Target, a FadR/GntR family transcriptional regulator from Acinetobacter baumannii: VKQGLGTFVRTKNDFSIVINSIHHSDLYEHVEVRCLLEIEIAKLAARHCTPENMRDVIACLEDRAATNQQDVANFMLSDKKLHLAIAKATHNKALQATYEYFLNSSYQYTLELVTNKNLPDPNQQIHSELVQAIQHKSESEAMRIAESMLAPILRSLDSIKADFVQNHLDQIL

Starting design, an 83-residue minibinder: MTKREILREFAKEAFDDVVEAAKALLSGALNAEEAQQSIREDMEEEAPDYLDLDDPEDRKILEKHIDMAIDELTNLVLKIVLA

Structure prediction before any mutation:
């Protein structure tokens, strides 16, 4: 509908195009920033990692795999430690610090929500694949895997909304 | 509109409240209790557009929708954080 101007002009009701895009909300932007950071982190970690970095990353991966999923707090801590170890392997202190701040904000209050919940699928296989790509210095594969971990969430927000709405109707009936 | 259609629109608006709370929680602007309370407050403010709060059955529906929205906050945030 729009051509060449960065927005389209119709009288449409299409402020609602922007609004109707729940996936373009502040939450979508938050997830998008995390995706961009983690893709770049994966690339630079693959490029710059040292054997010492990878020893630490693999130890964190193994700790994450061994954590009892019914112990949500320890699992989330182990997950954070793995991602921070990967960020350290980039050898880019500004990126590492930016990512750590972002991640701490996200984890800080999430732990308070989940104290009596079963965790979702931990995705351990794909985290192992990411670590292997980094260890093998494959920048493109590490980036692809990082994107595949978060991009489905960006693409699925509309379907998550639809499922939520349907579940509400089913529970009321 | 039928009751089902009305409740569908309420659930859509409730999901928008969940999304806003999730962002506030993930950014650190609200803690968990504050995020859950913001969902409740928003849904209670919206409810008269969809429900007759003098009707005990509609008050039960409201409370169930709020509980489900608060549960969805947790599910959504976990999915994002642990991706």

The site is largely helical. The binder's first and third helices lie against target Leu27 and the stretch from Ile160 to Ile172, while the end of the third helix reaches target Arg34, Tyr107 and Thr110. The short second helix covers target Leu113. All structures and effects described here are computed, and none is measured. Substitutions are always in the binder, and each mutant is compared with the reference, the best design so far.

Swapping in Lys23Ala, Asn31Asp, His65Tyr and Val77Ala is predicted to leave binding about equal to that of the starting design. Ala23 retains the lysine's contacts with target Asp26 and Leu27. Asp31 still meets target Tyr109 but brings a like charge near Glu112, and Tyr65 keeps target Ile172 while losing the hydrogen bond to His168. The set is not retained.

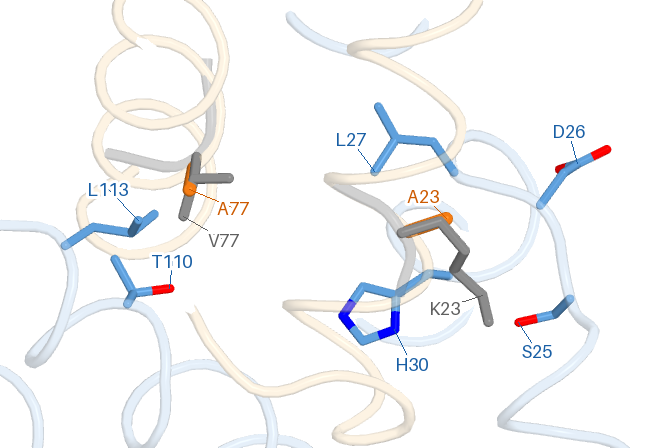
Lys23Ala and Val77Ala near target Asp26, Leu27, Thr110 and Leu113, with old side chains gray, new ones orange and target residues blue. These views use one predicted model apiece and draw its polar contacts as dashes; the text counts only contacts that most of the models share.

If Val77Ala is made alone, the binder is expected to bind about equally well. Valine in the third helix rests on target Thr110 and Leu113, whereas alanine only grazes them, so this packing appears dispensable. The reference is unchanged.

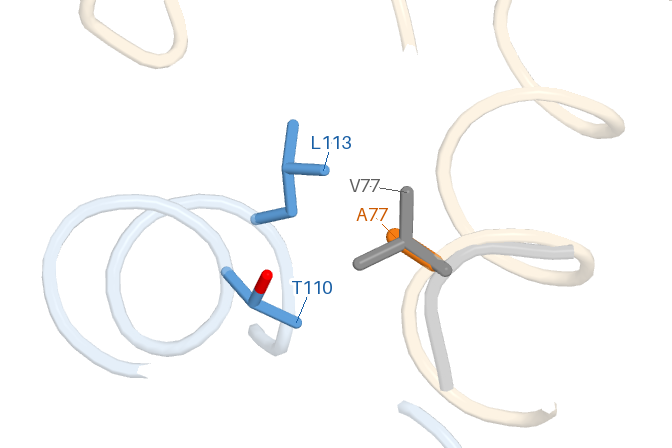
Val77Ala beside target Thr110 and Leu113.

For Phe15Leu, Leu25Lys, Leu76Trp and Val81Leu together, predicted binding deteriorates sharply. The mutant cannot be placed reliably on the target, so its contacts are unknown. A charge at position 25, where leucine covers target Tyr109 and Leu113, could be responsible, as could added bulk against target Leu27 at position 76 or Tyr107 at position 81. All are discarded.

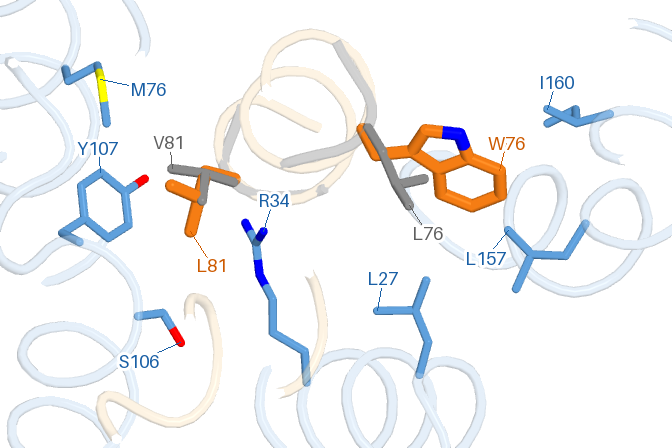
Val81Leu and Leu76Trp, with target Leu27, Arg34, Ser106 and Tyr107.

The Lys12Ala, Asp71Ser, Val77Ala and Val81Thr mutant gains predicted affinity and becomes the reference. Threonine is close to valine in size and preserves its packing on target Tyr107 and Thr110, while adding hydrogen bonds to Ser106 and Thr110 and, through its backbone, to Tyr107. Ala12 has little contact with target Lys161, and Ser71 gives up the salt bridge to target Lys117. The new hydroxyl is a plausible source of the gain, although its effect is not isolated.

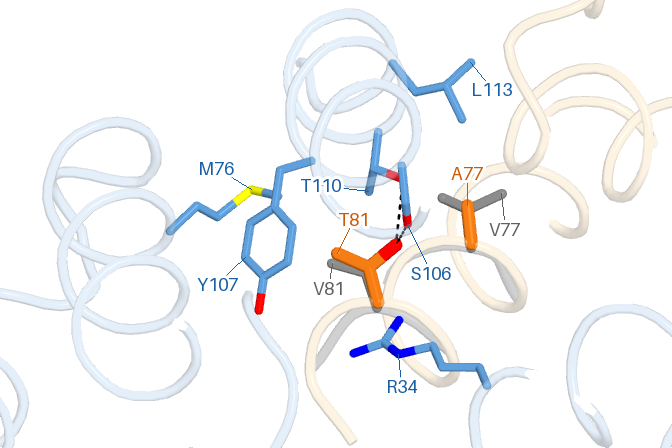
Val81Thr and Val77Ala among target Arg34, Ser106, Tyr107, Thr110 and Leu113.

The Arg8Val substitution is roughly neutral for computed affinity. Both side chains lie against target Val165 and Leu169 from the first helix, suggesting that this nonpolar patch uses the arginine's hydrocarbon stem and has no need of its charge. Arg8 stays.

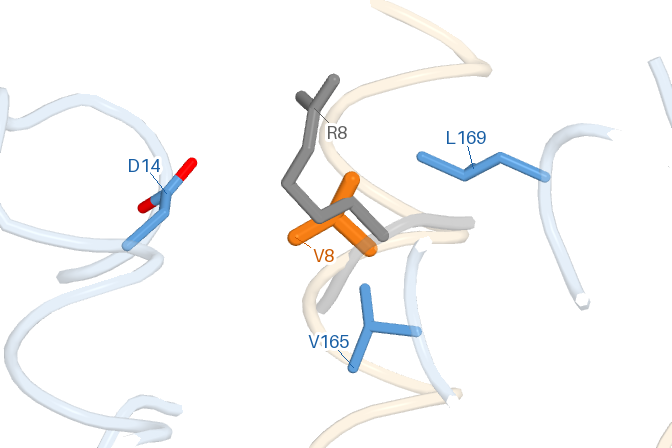
Arg8Val beside target Val165 and Leu169.

With Arg4Ile, modelled binding holds steady. One turn earlier in the same helix, isoleucine takes over the arginine's contact with target Leu173 and finds no further partner. Arg4 is kept.

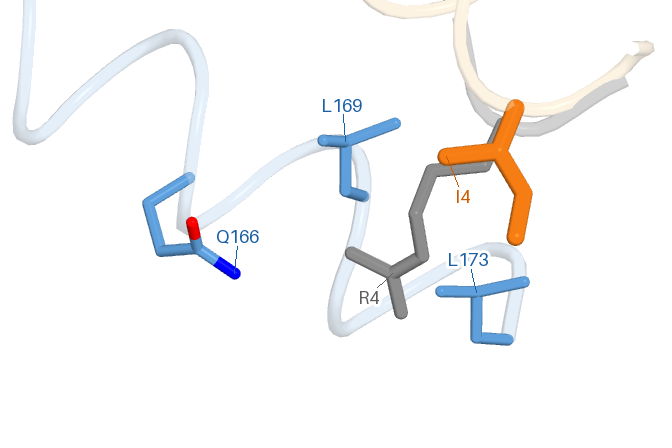
Arg4Ile near target Gln166, Leu169 and Leu173.

Introducing Ala22Leu, Gly28Ala, Leu30Ile and Thr74Asn gives a weaker predicted binder, and the set is dropped. Leu22 meets target Leu27, as alanine does. In the loop, Ala28 touches target Ser105 and Tyr109 but lacks the glycine's backbone hydrogen bond to Ser105. Asn74 loses target Val114, and binder Thr81 loses its bond to target Ser106. Disturbed hydrogen bonding around these serines may contribute.

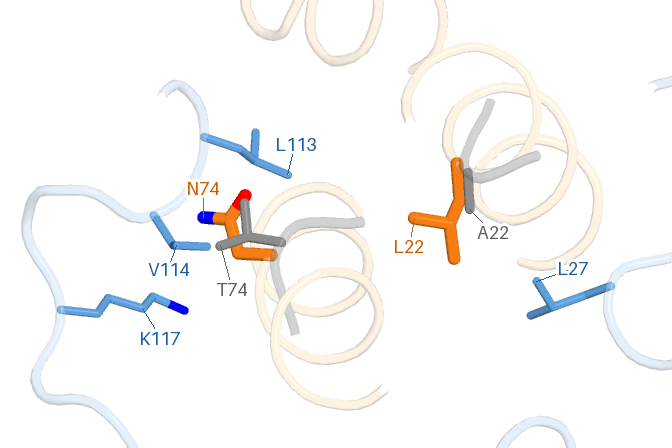
Thr74Asn and Ala22Leu, with target Leu27, Leu113, Val114 and Lys117.

If Phe15Gln, Lys23Ala, Gln36Leu and Glu41Gln are combined, the binder is predicted to bind about as well as before. Gln15 keeps target Lys161 and Phe164 but releases Ile160, and Ala23 no longer reaches target His30. Leu36 replaces glutamine against target Leu113, while position 41 remains off the interface. An aromatic ring at position 15 thus seems optional in this combination. The reference stands.

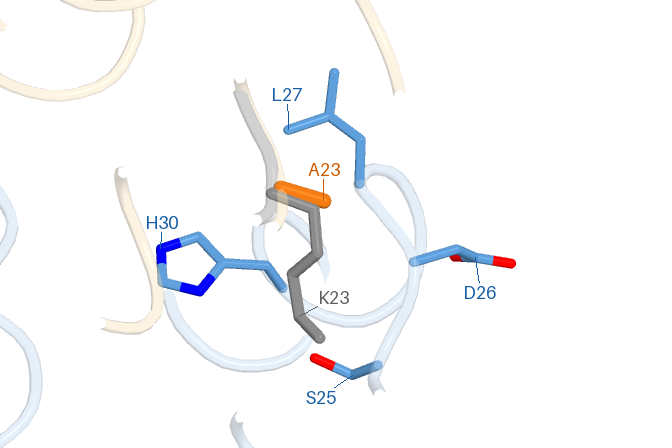
Lys23Ala near target Asp26, Leu27 and His30.

In the Glu13Asp, His65Met, Leu78Ala and Thr81Val mutant, computed binding deteriorates. Val81 cannot form the side-chain hydrogen bonds to target Ser106 and Thr110, and Met65 loses those to target His168. Of the leucine's target partners, Thr110, Val114, Leu119 and Pro120, Ala78 retains only the proline. Position 13 makes no lasting contact. The result is consistent with a useful hydroxyl at position 81, but the other losses could also explain it. None is carried forward.

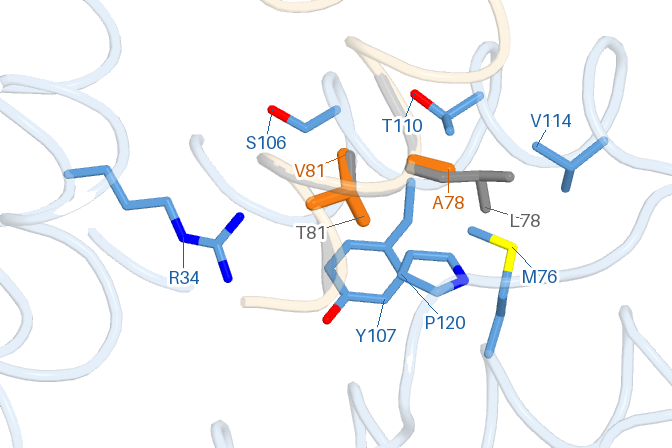
Thr81Val and Leu78Ala among target Ser106, Tyr107, Thr110, Val114 and Pro120.

The His65Ser mutant gains modelled affinity and becomes the new reference. Histidine in the third helix both hydrogen-bonds to target His168 and presses against His168 and Ile172. Serine keeps a side-chain hydrogen bond and sheds the packing. A small polar group may satisfy the target histidine with less crowding, whereas the tyrosine and methionine tried here are large and make no such bond. The contacts alone do not establish the cause.

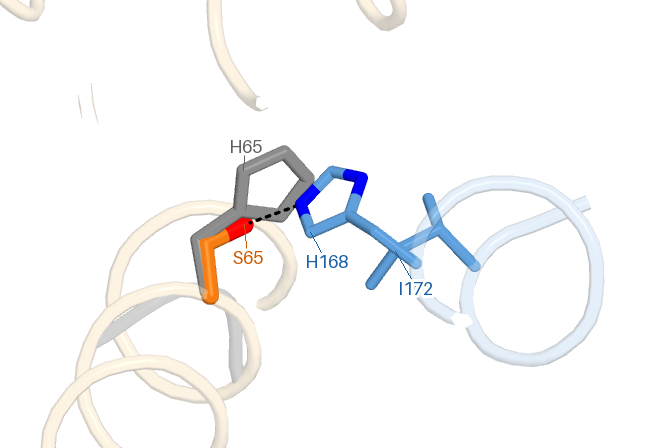
His65Ser beside target His168 and Ile172.

The Leu30Val substitution has little effect on predicted affinity and is not adopted. Either residue in this binder loop only skims target Tyr109, so shortening the side chain changes little at the interface.

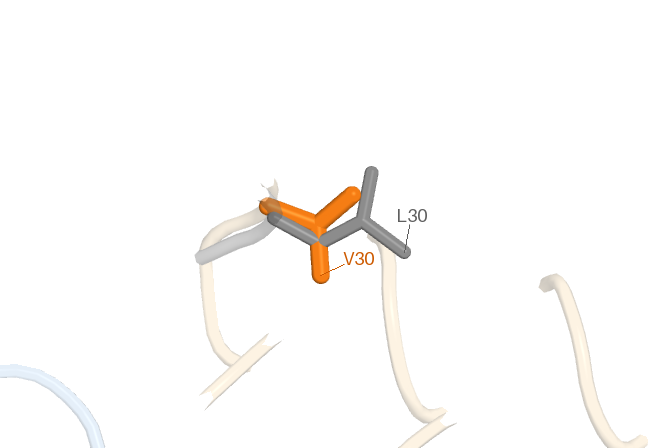
Leu30Val, with no target residue close enough to be drawn.

With Thr81Tyr, predicted binding weakens greatly. Tyrosine reaches target Met76 and bonds to its backbone, but forfeits the hydrogen bonds to target Ser106, Tyr107 and Thr110. Binder Leu26 also loses its hold on target Ser105 and Ser106. The ring is probably too large for this position and carries its hydroxyl beyond the threonine's partners. Thr81 remains.

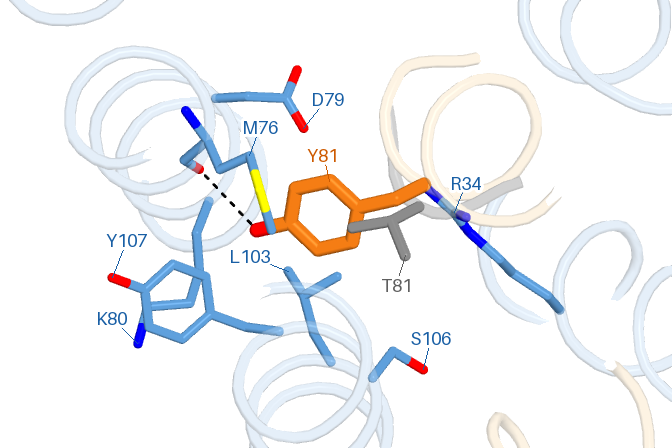
Thr81Tyr among target Arg34, Met76, Ser106 and Tyr107.

Swapping in Met68Phe is expected to yield a weaker binder. Methionine in the third helix lies along target Asn167, His168 and Gln171. Phenylalanine exchanges Asn167 for Phe164, and binder Lys79 loses contact with target Ile160. A flexible chain may follow this mostly polar surface better than a rigid ring, and Met68 is retained.

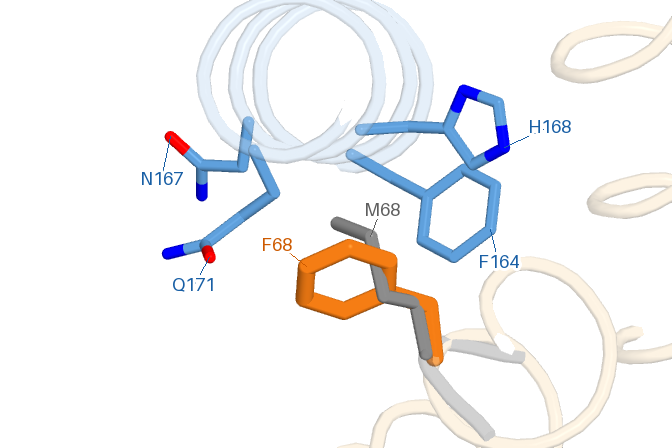
Met68Phe near target Phe164, Asn167, His168 and Gln171.

If Asp16Trp, Leu25Ala, Ala69Phe and Ile80Leu are made, the binder is predicted to bind far worse. Trp16 replaces a salt bridge to target Lys161 with simple packing. Ala25 loses target Leu113 and scarcely reaches Tyr109, and Leu80 keeps target Leu27 but loses Val31. Phe69 adds contact with target Phe164 and His168, which evidently does not compensate. The loss cannot be assigned to one substitution, and the set is rejected.

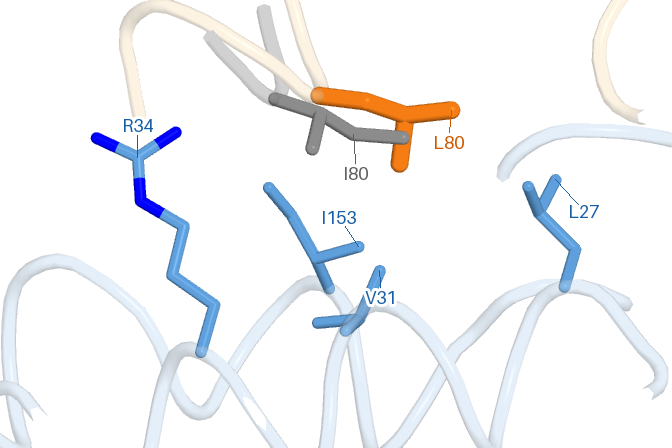
Ile80Leu beside target Leu27, Val31, Arg34 and Ile153.

For Phe15Leu, Lys23Phe, Leu26Phe and Leu78Lys, modelled binding deteriorates. Leu15 keeps the phenylalanine's partners, and Phe23 adds target His30. Phe26 gains target Leu27 but loses the backbone hydrogen bond to Ser105. Lys78 leaves target Thr110 for Leu119, Pro120 and the backbone of Asn118. The new rings may crowd the surface around target His30, though the contacts do not single out a cause. The reference is unchanged.

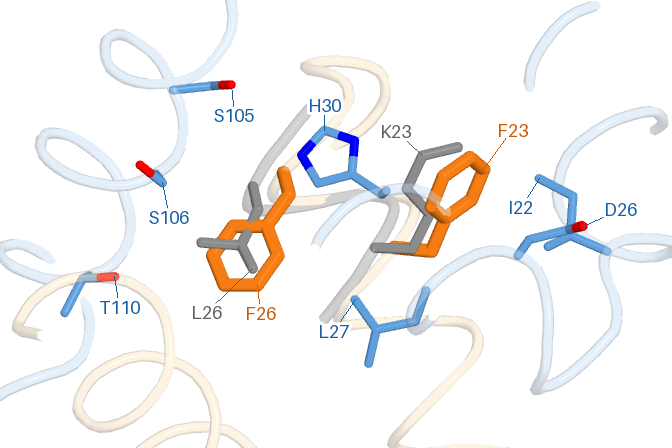
Leu26Phe and Lys23Phe near target Asp26, Leu27, His30, Ser105 and Ser106.

The best design overall carries Lys12Ala, His65Ser, Asp71Ser, Val77Ala and Val81Thr. It is predicted to bind far better than the starting design, with a confidently modelled interface.

Final design: MTKREILREFAAEAFDDVVEAAKALLSGALNAEEAQQSIREDMEEEAPDYLDLDDPEDRKILEKSIDMAISELTNLALKITLA

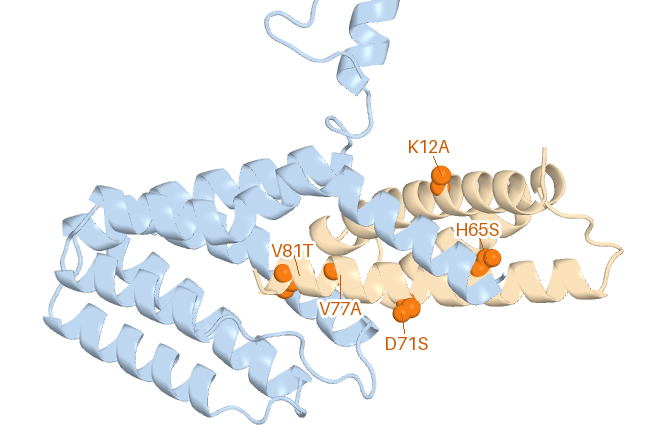
The final complex, with the target pale blue, the binder pale orange and side chains that differ from the start as orange spheres.

Against this target, the predictions favor small, well-placed polar groups within a nonpolar contact surface. Binder position 65 suits serine bonded to target His168. Position 81 suits threonine between target Ser106 and Thr110, with its backbone engaging Arg34 and Tyr107. Position 68 prefers methionine to phenylalanine.

The surrounding packing comes from binder Leu25 on target Tyr109 and Leu113, Leu26 on His30 and Ser106, Leu76 and Ile80 on Leu27, and Leu78 on Thr110 and Val114, while binder Asp16 pairs with target Lys161. These are best kept, although the evidence comes only from combined substitutions. Binder positions 4, 8, 30 and 77 tolerate the aliphatic replacements tried. The clearest changes to avoid are aromatic rings at positions 68 and 81, which reach new target residues yet lower predicted affinity.